Minibinder design against a bacterial tRNA-specific adenosine deaminase

Target sequence: MFSDDYFMEIALNLAEEAAEDGEIPVGAVVVCRNRIIGKGRNQTEQFKDVTAHAEMLAITAATQYLGGKYLTDCTLYVTLEPCVMCAGALFWTQLGRLVIGAPDPKRGYSRIESLLLHPKTRLETGVLASESQDLLTKFFRRLRT

Starting binder: GVDPEAVFEAFSAYLMGLEDRSLNPVELLAKKFGMTPDEVDEFMRKNGDFFMAKMPAFMKANQ

A model of the two together, with the target as the first chain:
Amino acid sequence: MFSDDYFMEIALNLAEEAAEDGEIPVGAVVVCRNRIIGKGRNQTEQFKDVTAHAEMLAITAATQYLGGKYLTDCTLYVTLEPCVMCAGALFWTQLGRLVIGAPDPKRGYSRIESLLLHPKTRLETGVLASESQDLLTKFFRRLRT
Amino acid sequence: GVDPEAVFEAFSAYLMGLEDRSLNPVELLAKKFGMTPDEVDEFMRKNGDFFMAKMPAFMKANQ
């Protein structure tokens, strides 16, 4: 059985790839029955597409992998708390479980209303949070210098 | 039956703060469309591809 730390580390590696590309370092993986079926990293600048968030790319890949099926038996690991719109997308997928690394008090969905997720979606926060926060801090410090 | 476009529009209004957020989104949709919560869940499962296909355009228009 692979742990939440195991899959979040994979999401963090994707976040590091985004940082190397000059993107905000957010990574995401969708796991179903201990198998990664979708991966994403932030690519909004690269694609010139404000919707190319890590979680959107990951869940799009996962639903394609499952042939358009919903994600009720799947877990999304994302290194940074999703924004309101991405949380809305997760609602439509009926995601079974959401695992978040670092909170996002400025843009995160929870600053508006914690009821935004489907009531059956299980939530875990803080998994490798300091690693996610350190990566974001390093990235934004580099931009200021 | 219930029109998936109308359901998407109602949830989108909820995300934008144009609806009462004292209800969770399943309760909101159940009330608006005369469904039980289980019927909302089934409707979402049957129309999942439609809803996911609509999200990018919605995000672009509102981000």
């Amino acid at each position: 059985m692979f742990s939440d730390d195991y899959f979040m580390e994979i999401a963090l590696n994707l976040a590091e790839e985004a940082a190397e590309d000059g993107e905000i370092p957010v990574g995401a993986v969708v796991v179903c029955r201990n198998r990664i079926i979708g991966k994403g990293r932030n690519q909004t600048e690269q694609f010139k597409d404000v919707t190319a968030h890590a979680e959107m790319l990951a869940i799009t890949a996962a639903t394609q992998y499952l042939g358009g099926k919903y994600l009720t038996d799947c877990t999304l690991y994302v290194t940074l708390e999703p924004c309101v719109m991405c949380a809305g997308a997760l609602f439509w997928t009926q995601l079974g479980r959401l695992v978040i690394g670092a909170p996002d008090p400025k843009r995160g969905y929870s600053r508006i209303e914690s009821l935004l997720l489907h009531p059956k979606t299980r939530l875990e926060t803080g998994v490798l949070a300091s690693e996610s926060q350190d990566l974001l801090t390093k990235f934004f410090r580099r931009l200021r210098t | 039956g219930v029109d998936p476009e109308a359901v998407f529009e109602a949830f989108s209004a909820y995300l934008m703060g144009l609806e009462d957020r004292s209800l969770n989104p399943v309760e909101l949709l159940a009330k608006k469309f005369g469904m039980t919560p289980d019927e909302v869940d089934e409707f979402m499962r049957k129309n999942g591809d439609f809803f996911m296909a609509k999200m990018p355009a919605f995000m672009k228009a509102n981000q």

All structures here were predicted, and every outcome rests on a computed assessment of the interface rather than a measurement.

Round 1. Asp41→Asn ranked far worse than the starting binder, the first baseline. In binder helix 3, Asp41 had formed a salt bridge with target Lys120 and hydrogen bonds to His118 and, through its backbone, Gln94. The variant could not be placed reliably on the target. Asparagine is similar in size but neutral, so the missing charge was the likely cause.

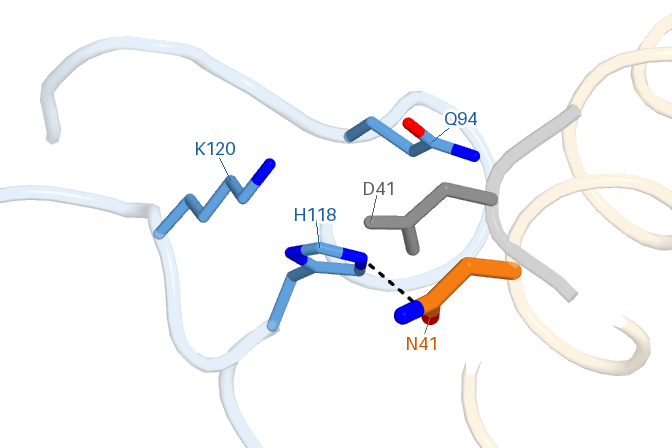
Asp41→Asn beside target Gln94, His118 and Lys120, with the old side chain gray, the new one orange and target residues blue. The close-ups each come from a single predicted structure, whose polar contacts are dashed; the text goes by what most predictions agree on, which may be fewer bonds.

Round 2. Asn24→Leu came out behind in the prediction. Asn24, in the loop before binder helix 2, had rested against target Pro119, and with leucine the binding position became uncertain. Asparagine often caps the start of a helix, a role leucine cannot fill, which may explain the loss.

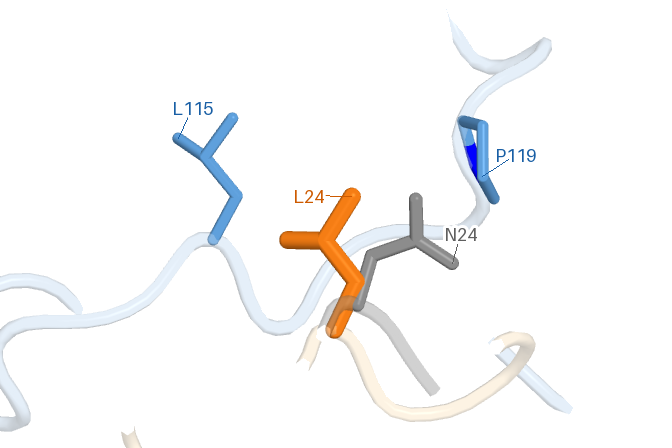
Asn24→Leu with target Leu115 and Pro119.

Round 3. Tyr14→Val + Arg21→Met fell far behind the baseline. Tyr14 in binder helix 1 had lain against target Leu116, and the loop residue Arg21 against Glu113. No dependable arrangement emerged for the variant. The lost ring, the lost charge or both could have been responsible.

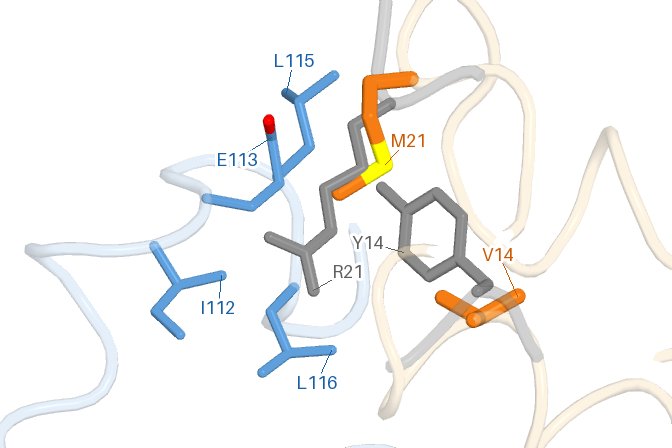
Tyr14→Val + Arg21→Met near target Ile112, Glu113, Leu115 and Leu116.

Round 4. Val26→Asn ranked worse. From binder helix 2, Val26 had fitted against target Phe91, His118 and Pro119, whereas the asparagine variant gave no trustworthy complex. A polar amide was probably a poor match for this cluster of rings.

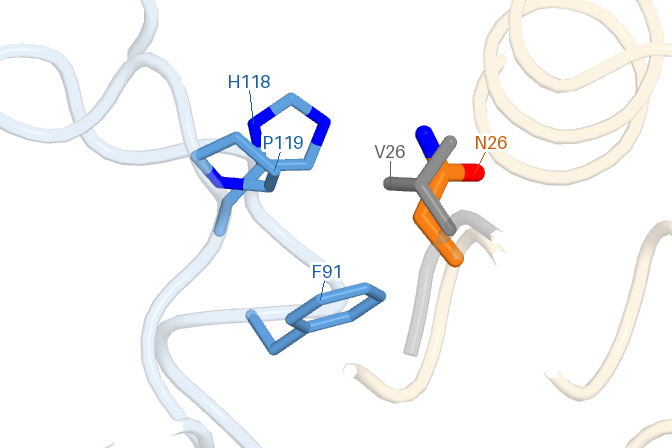
Val26→Asn with target Phe91, His118 and Pro119.

Round 5. Met44→Gln came out about level and was not kept. Met44 in binder helix 3 had contacted target Phe91, Trp92, Gln94 and His118. Glutamine lost His118 but kept the others, adding hydrogen bonds to Gln94 and the Phe91 backbone. Those bonds may only have repaid the cost of taking an amide out of water.

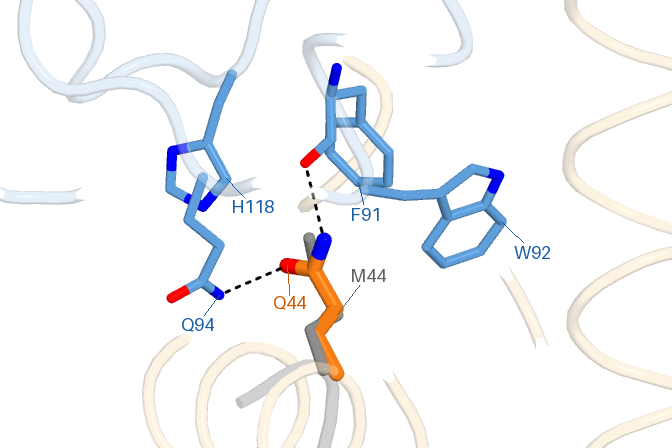
Met44→Gln among target Phe91, Trp92, Gln94 and His118.

Round 6. Leu29→Phe + Asp41→Ala ranked far worse. Leu29 in binder helix 2 had touched target Phe91, while Asp41 had paired with Lys120. The variant's placement was unreliable. Removing the charge, as in round 1, might have been enough, so little could be learned about phenylalanine at 29.

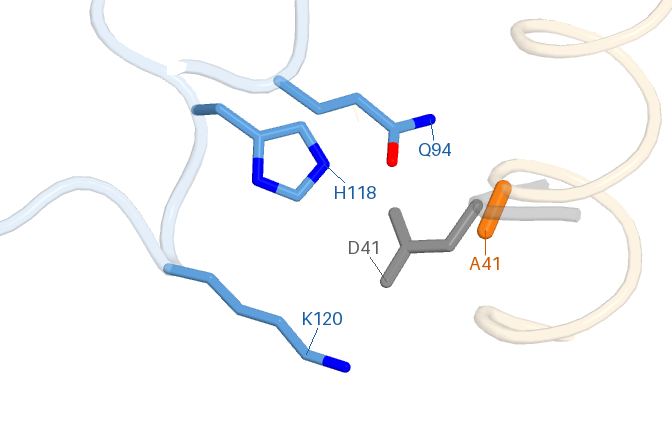
Asp41→Ala with target Gln94, His118 and Lys120.

Round 7. Met59→Phe came out ahead in the prediction and became the baseline. Near the end of binder helix 3, methionine had met target Thr51, Met56 and Met85. Phenylalanine kept Thr51 and Met85 and reached Val50 in place of Met56. A broad, rigid ring plausibly filled this largely nonpolar patch better, although contacts also shifted elsewhere, including a new hydrogen bond from binder Tyr14 to the backbone of target Leu115.

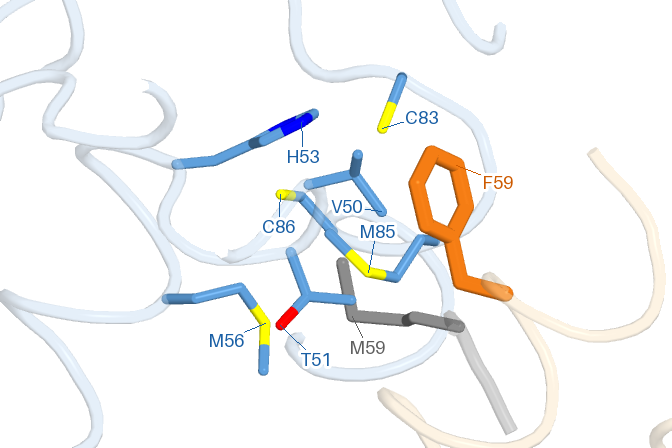
Met59→Phe among target Val50, Thr51, His53, Met56, Cys83, Met85 and Cys86.

Round 8. With Phe8→Leu + Phe11→Arg, the design dropped far behind. Both rings in binder helix 1 had leaned on target Trp92, and Phe11 had also covered Gly88, Phe91 and Leu116. The prediction settled on no credible complex. A charge on this hydrophobic surface seemed the likelier problem, but the swaps were not tested separately.

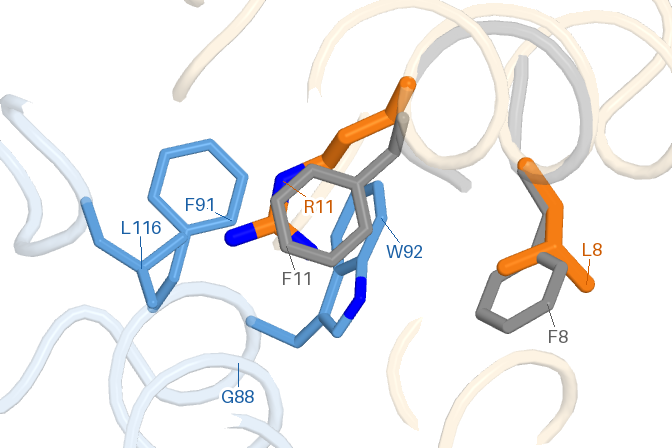
Phe8→Leu + Phe11→Arg, superimposed on the baseline's pose, with target Gly88, Phe91, Trp92 and Leu116.

Round 9. Phe51→Tyr ranked far worse. Phe51 in binder helix 3 had sat against target Trp92, and adding just a hydroxyl left the docking uncertain. The site may have lacked either room or a hydrogen-bond partner for that group.

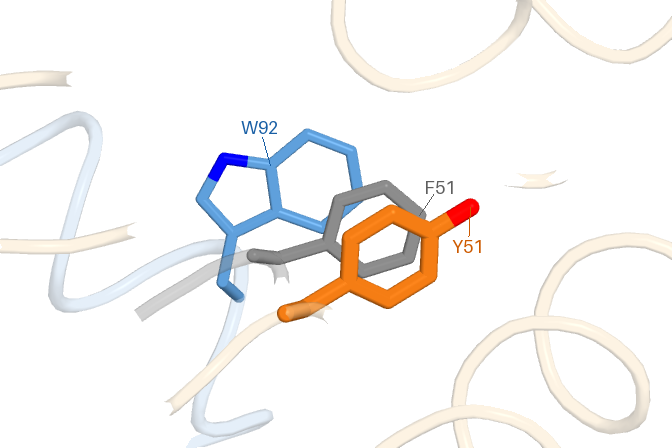
Phe51→Tyr beside target Trp92.

Round 10. Arg45→Glu finished behind the baseline. Arg45 in binder helix 3 had lain along target Tyr70 and hydrogen-bonded to Gln94. Glutamate kept the Tyr70 contact but lost the bond, and binder Tyr14 lost its bond to the target's Leu115 backbone. The shorter, oppositely charged side chain seemed less able to span Tyr70 and Gln94.

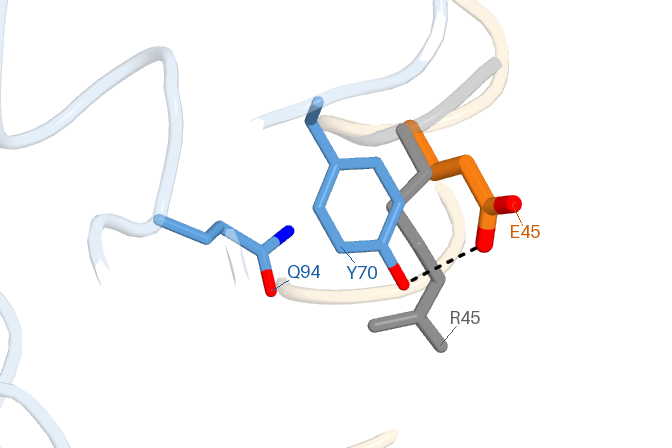
Arg45→Glu with target Tyr70 and Gln94.

Round 11. Met44→Ser ranked better and was carried forward, joining Phe59. Serine touched only target Trp92, giving up methionine's contacts with Phe91, Gln94 and His118, while binder Met52 gained a contact with Trp92. The contacts alone did not explain the gain. Since the longer glutamine had made no difference, a small residue may have let helix 3 settle more comfortably.

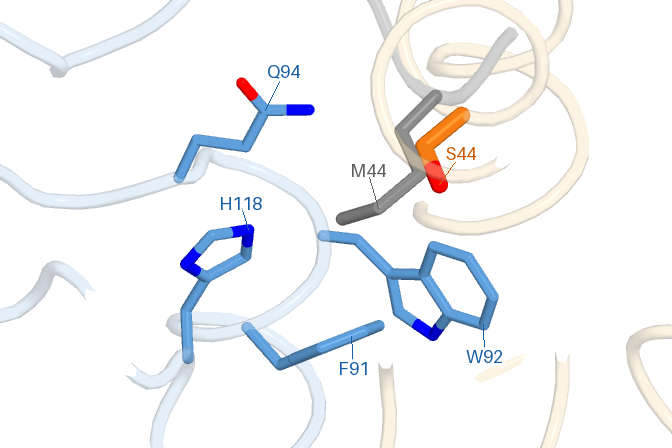
Met44→Ser among target Phe91, Trp92, Gln94 and His118.

Round 12. Pro56→Val + Lys60→Arg came out far ahead in the prediction, and both swaps entered the baseline. The old residues, late in binder helix 3, had each touched target Thr51. Arginine kept that contact and added a salt bridge to Asp49, while valine only grazed Thr51 and Met56. Binder Phe58 regained target Met85, and Phe59 traded Val50 for Cys86. Removing proline may have steadied the helix, and the new charge pair may have anchored it, but neither could be credited alone.

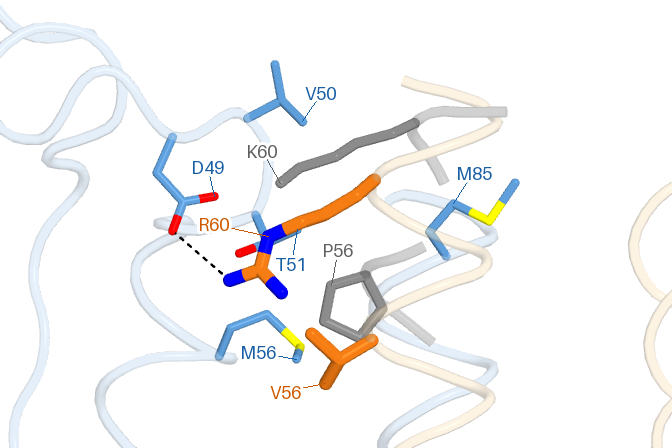
Pro56→Val + Lys60→Arg near target Asp49, Val50, Thr51, Met56 and Met85.

Round 13. Leu15→Trp + Arg60→Ile ranked far worse. In binder helix 1, tryptophan extended leucine's contact with target Leu116 to Val84, Ala87 and Gly88. Isoleucine kept Thr51 but lost the Asp49 salt bridge. Binder Phe11, Pro25 and Phe59 also lost contacts, though binder Asp38 gained a salt bridge to target Lys120. Crowding by the large ring, the missing charge or both may have outweighed the additions.

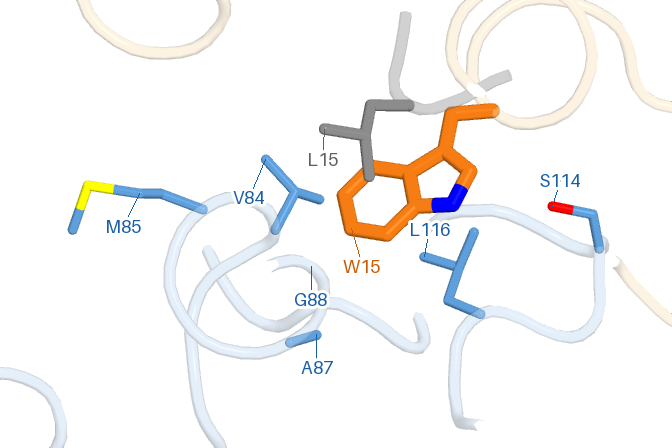
Leu15→Trp with target Val84, Met85, Ala87, Gly88, Ser114 and Leu116.

Round 14. Reverting with Phe59→Met put the design behind. In this baseline, Phe59 had contacted target Thr51, His53, Met56, Met85 and Cys86, and methionine failed to reach His53 and Cys86. Together with round 7, this suggested that the ring suited the pocket with or without the neighboring swaps.

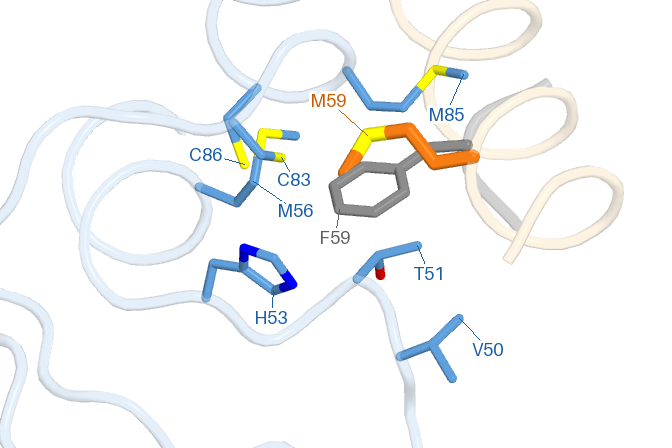
Phe59→Met among target Val50, Thr51, His53, Met56, Cys83, Met85 and Cys86.

Round 15. Phe51→Met ranked about the same, so Phe51 stayed. Methionine preserved the contact with target Trp92, which binder Leu29 now touched and Phe8 no longer did. Binder Arg45 also lost its bond to target Gln94. Set beside tyrosine's result, this implied that position 51 needed a nonpolar side chain, though not necessarily a ring.

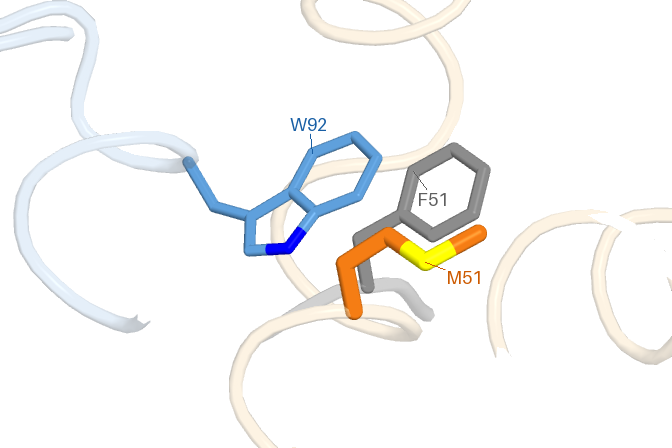
Phe51→Met beside target Trp92.

Round 16. Leu15→Phe + Gly48→Asp came out far behind in the prediction. Leu15 had met target Leu116, and Gly48 in binder helix 3 had just brushed Tyr70. The variant had no reliable docking position. Bulk at 15 was again suspect, but so was a charged side chain where there had been none.

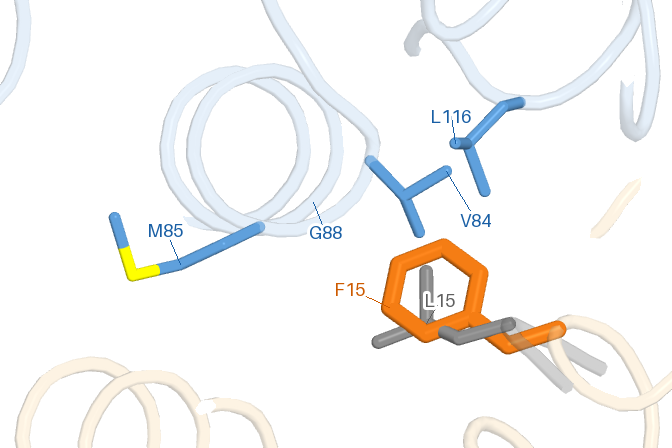
Leu15→Phe with target Val84, Met85, Gly88 and Leu116.

Round 17. Arg45→Trp ranked worse. Tryptophan retained arginine's contact with target Tyr70 and the hydrogen bond to it from the binder backbone, but lost the bond to Gln94, as glutamate had. Arginine's long reach and charged tip probably mattered, although round 15 had lost the same bond without an overall penalty.

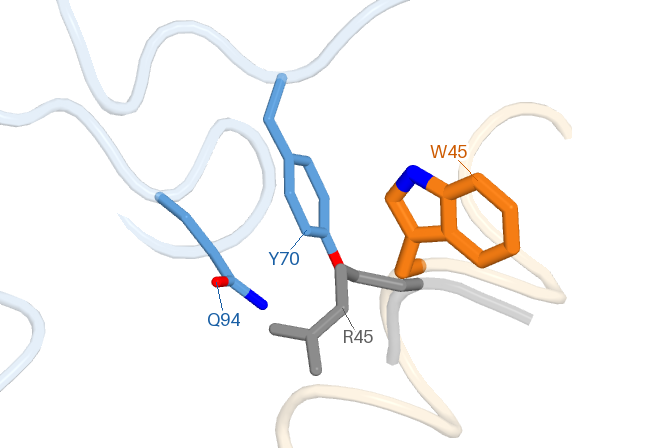
Arg45→Trp with target Tyr70 and Gln94.

Round 18. Phe59→Met + Arg60→Lys came out behind, leaving the baseline unchanged. Methionine again missed target His53 and Cys86, and lysine kept Thr51 without bridging to Asp49. Because Phe59→Met alone had also ranked worse, the separate cost of losing arginine remained unclear.

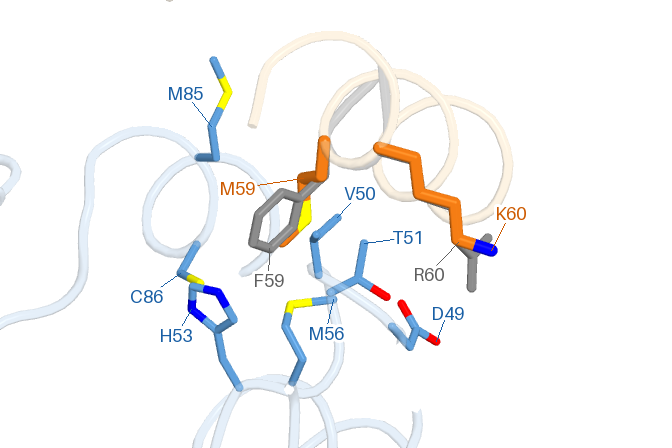
Phe59→Met + Arg60→Lys near target Asp49, Val50, Thr51, His53, Met56, Met85 and Cys86.

The best design was the one from round 12, carrying Met44→Ser + Pro56→Val + Met59→Phe + Lys60→Arg. It ranked far better than the start, and its interface was predicted with confidence.

Final binder: GVDPEAVFEAFSAYLMGLEDRSLNPVELLAKKFGMTPDEVDEFSRKNGDFFMAKMVAFFRANQ

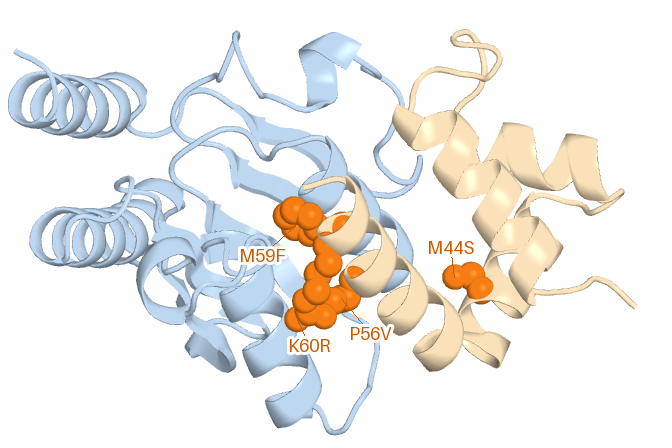
The whole final complex, with the target pale blue, the binder pale orange and side chains that differ from the start as orange spheres.

The predictions favored nonpolar cover for the target's helical surface around Gly88, Phe91 and Trp92, supplied by binder Phe8, Phe11, Pro25, Val26, Phe51 and Met55, with Tyr14 and Leu15 against target Leu116. Methionine served about as well as phenylalanine at binder position 51. Position 59 did best with an aromatic ring in the pocket by target His53, Met85 and Cys86, and position 44 with a small serine.

Around that core, the predictions favored an acidic residue at binder 41 facing target His118 and Lys120, arginine at 45 spanning Tyr70 and Gln94, and asparagine at 24 beside Pro119. Binder Val56 and Arg60, the latter paired with target Asp49, were supported as a combination.

The single swaps to avoid, on these predictions, were neutralizing binder position 41, adding a polar group at 26 or 51, placing leucine at 24, and replacing Arg45 with glutamate or tryptophan. A charge at 11 or 48, a large ring at 15, and the loss of Tyr14 or Arg21 also looked unfavorable, though each was seen only alongside another swap.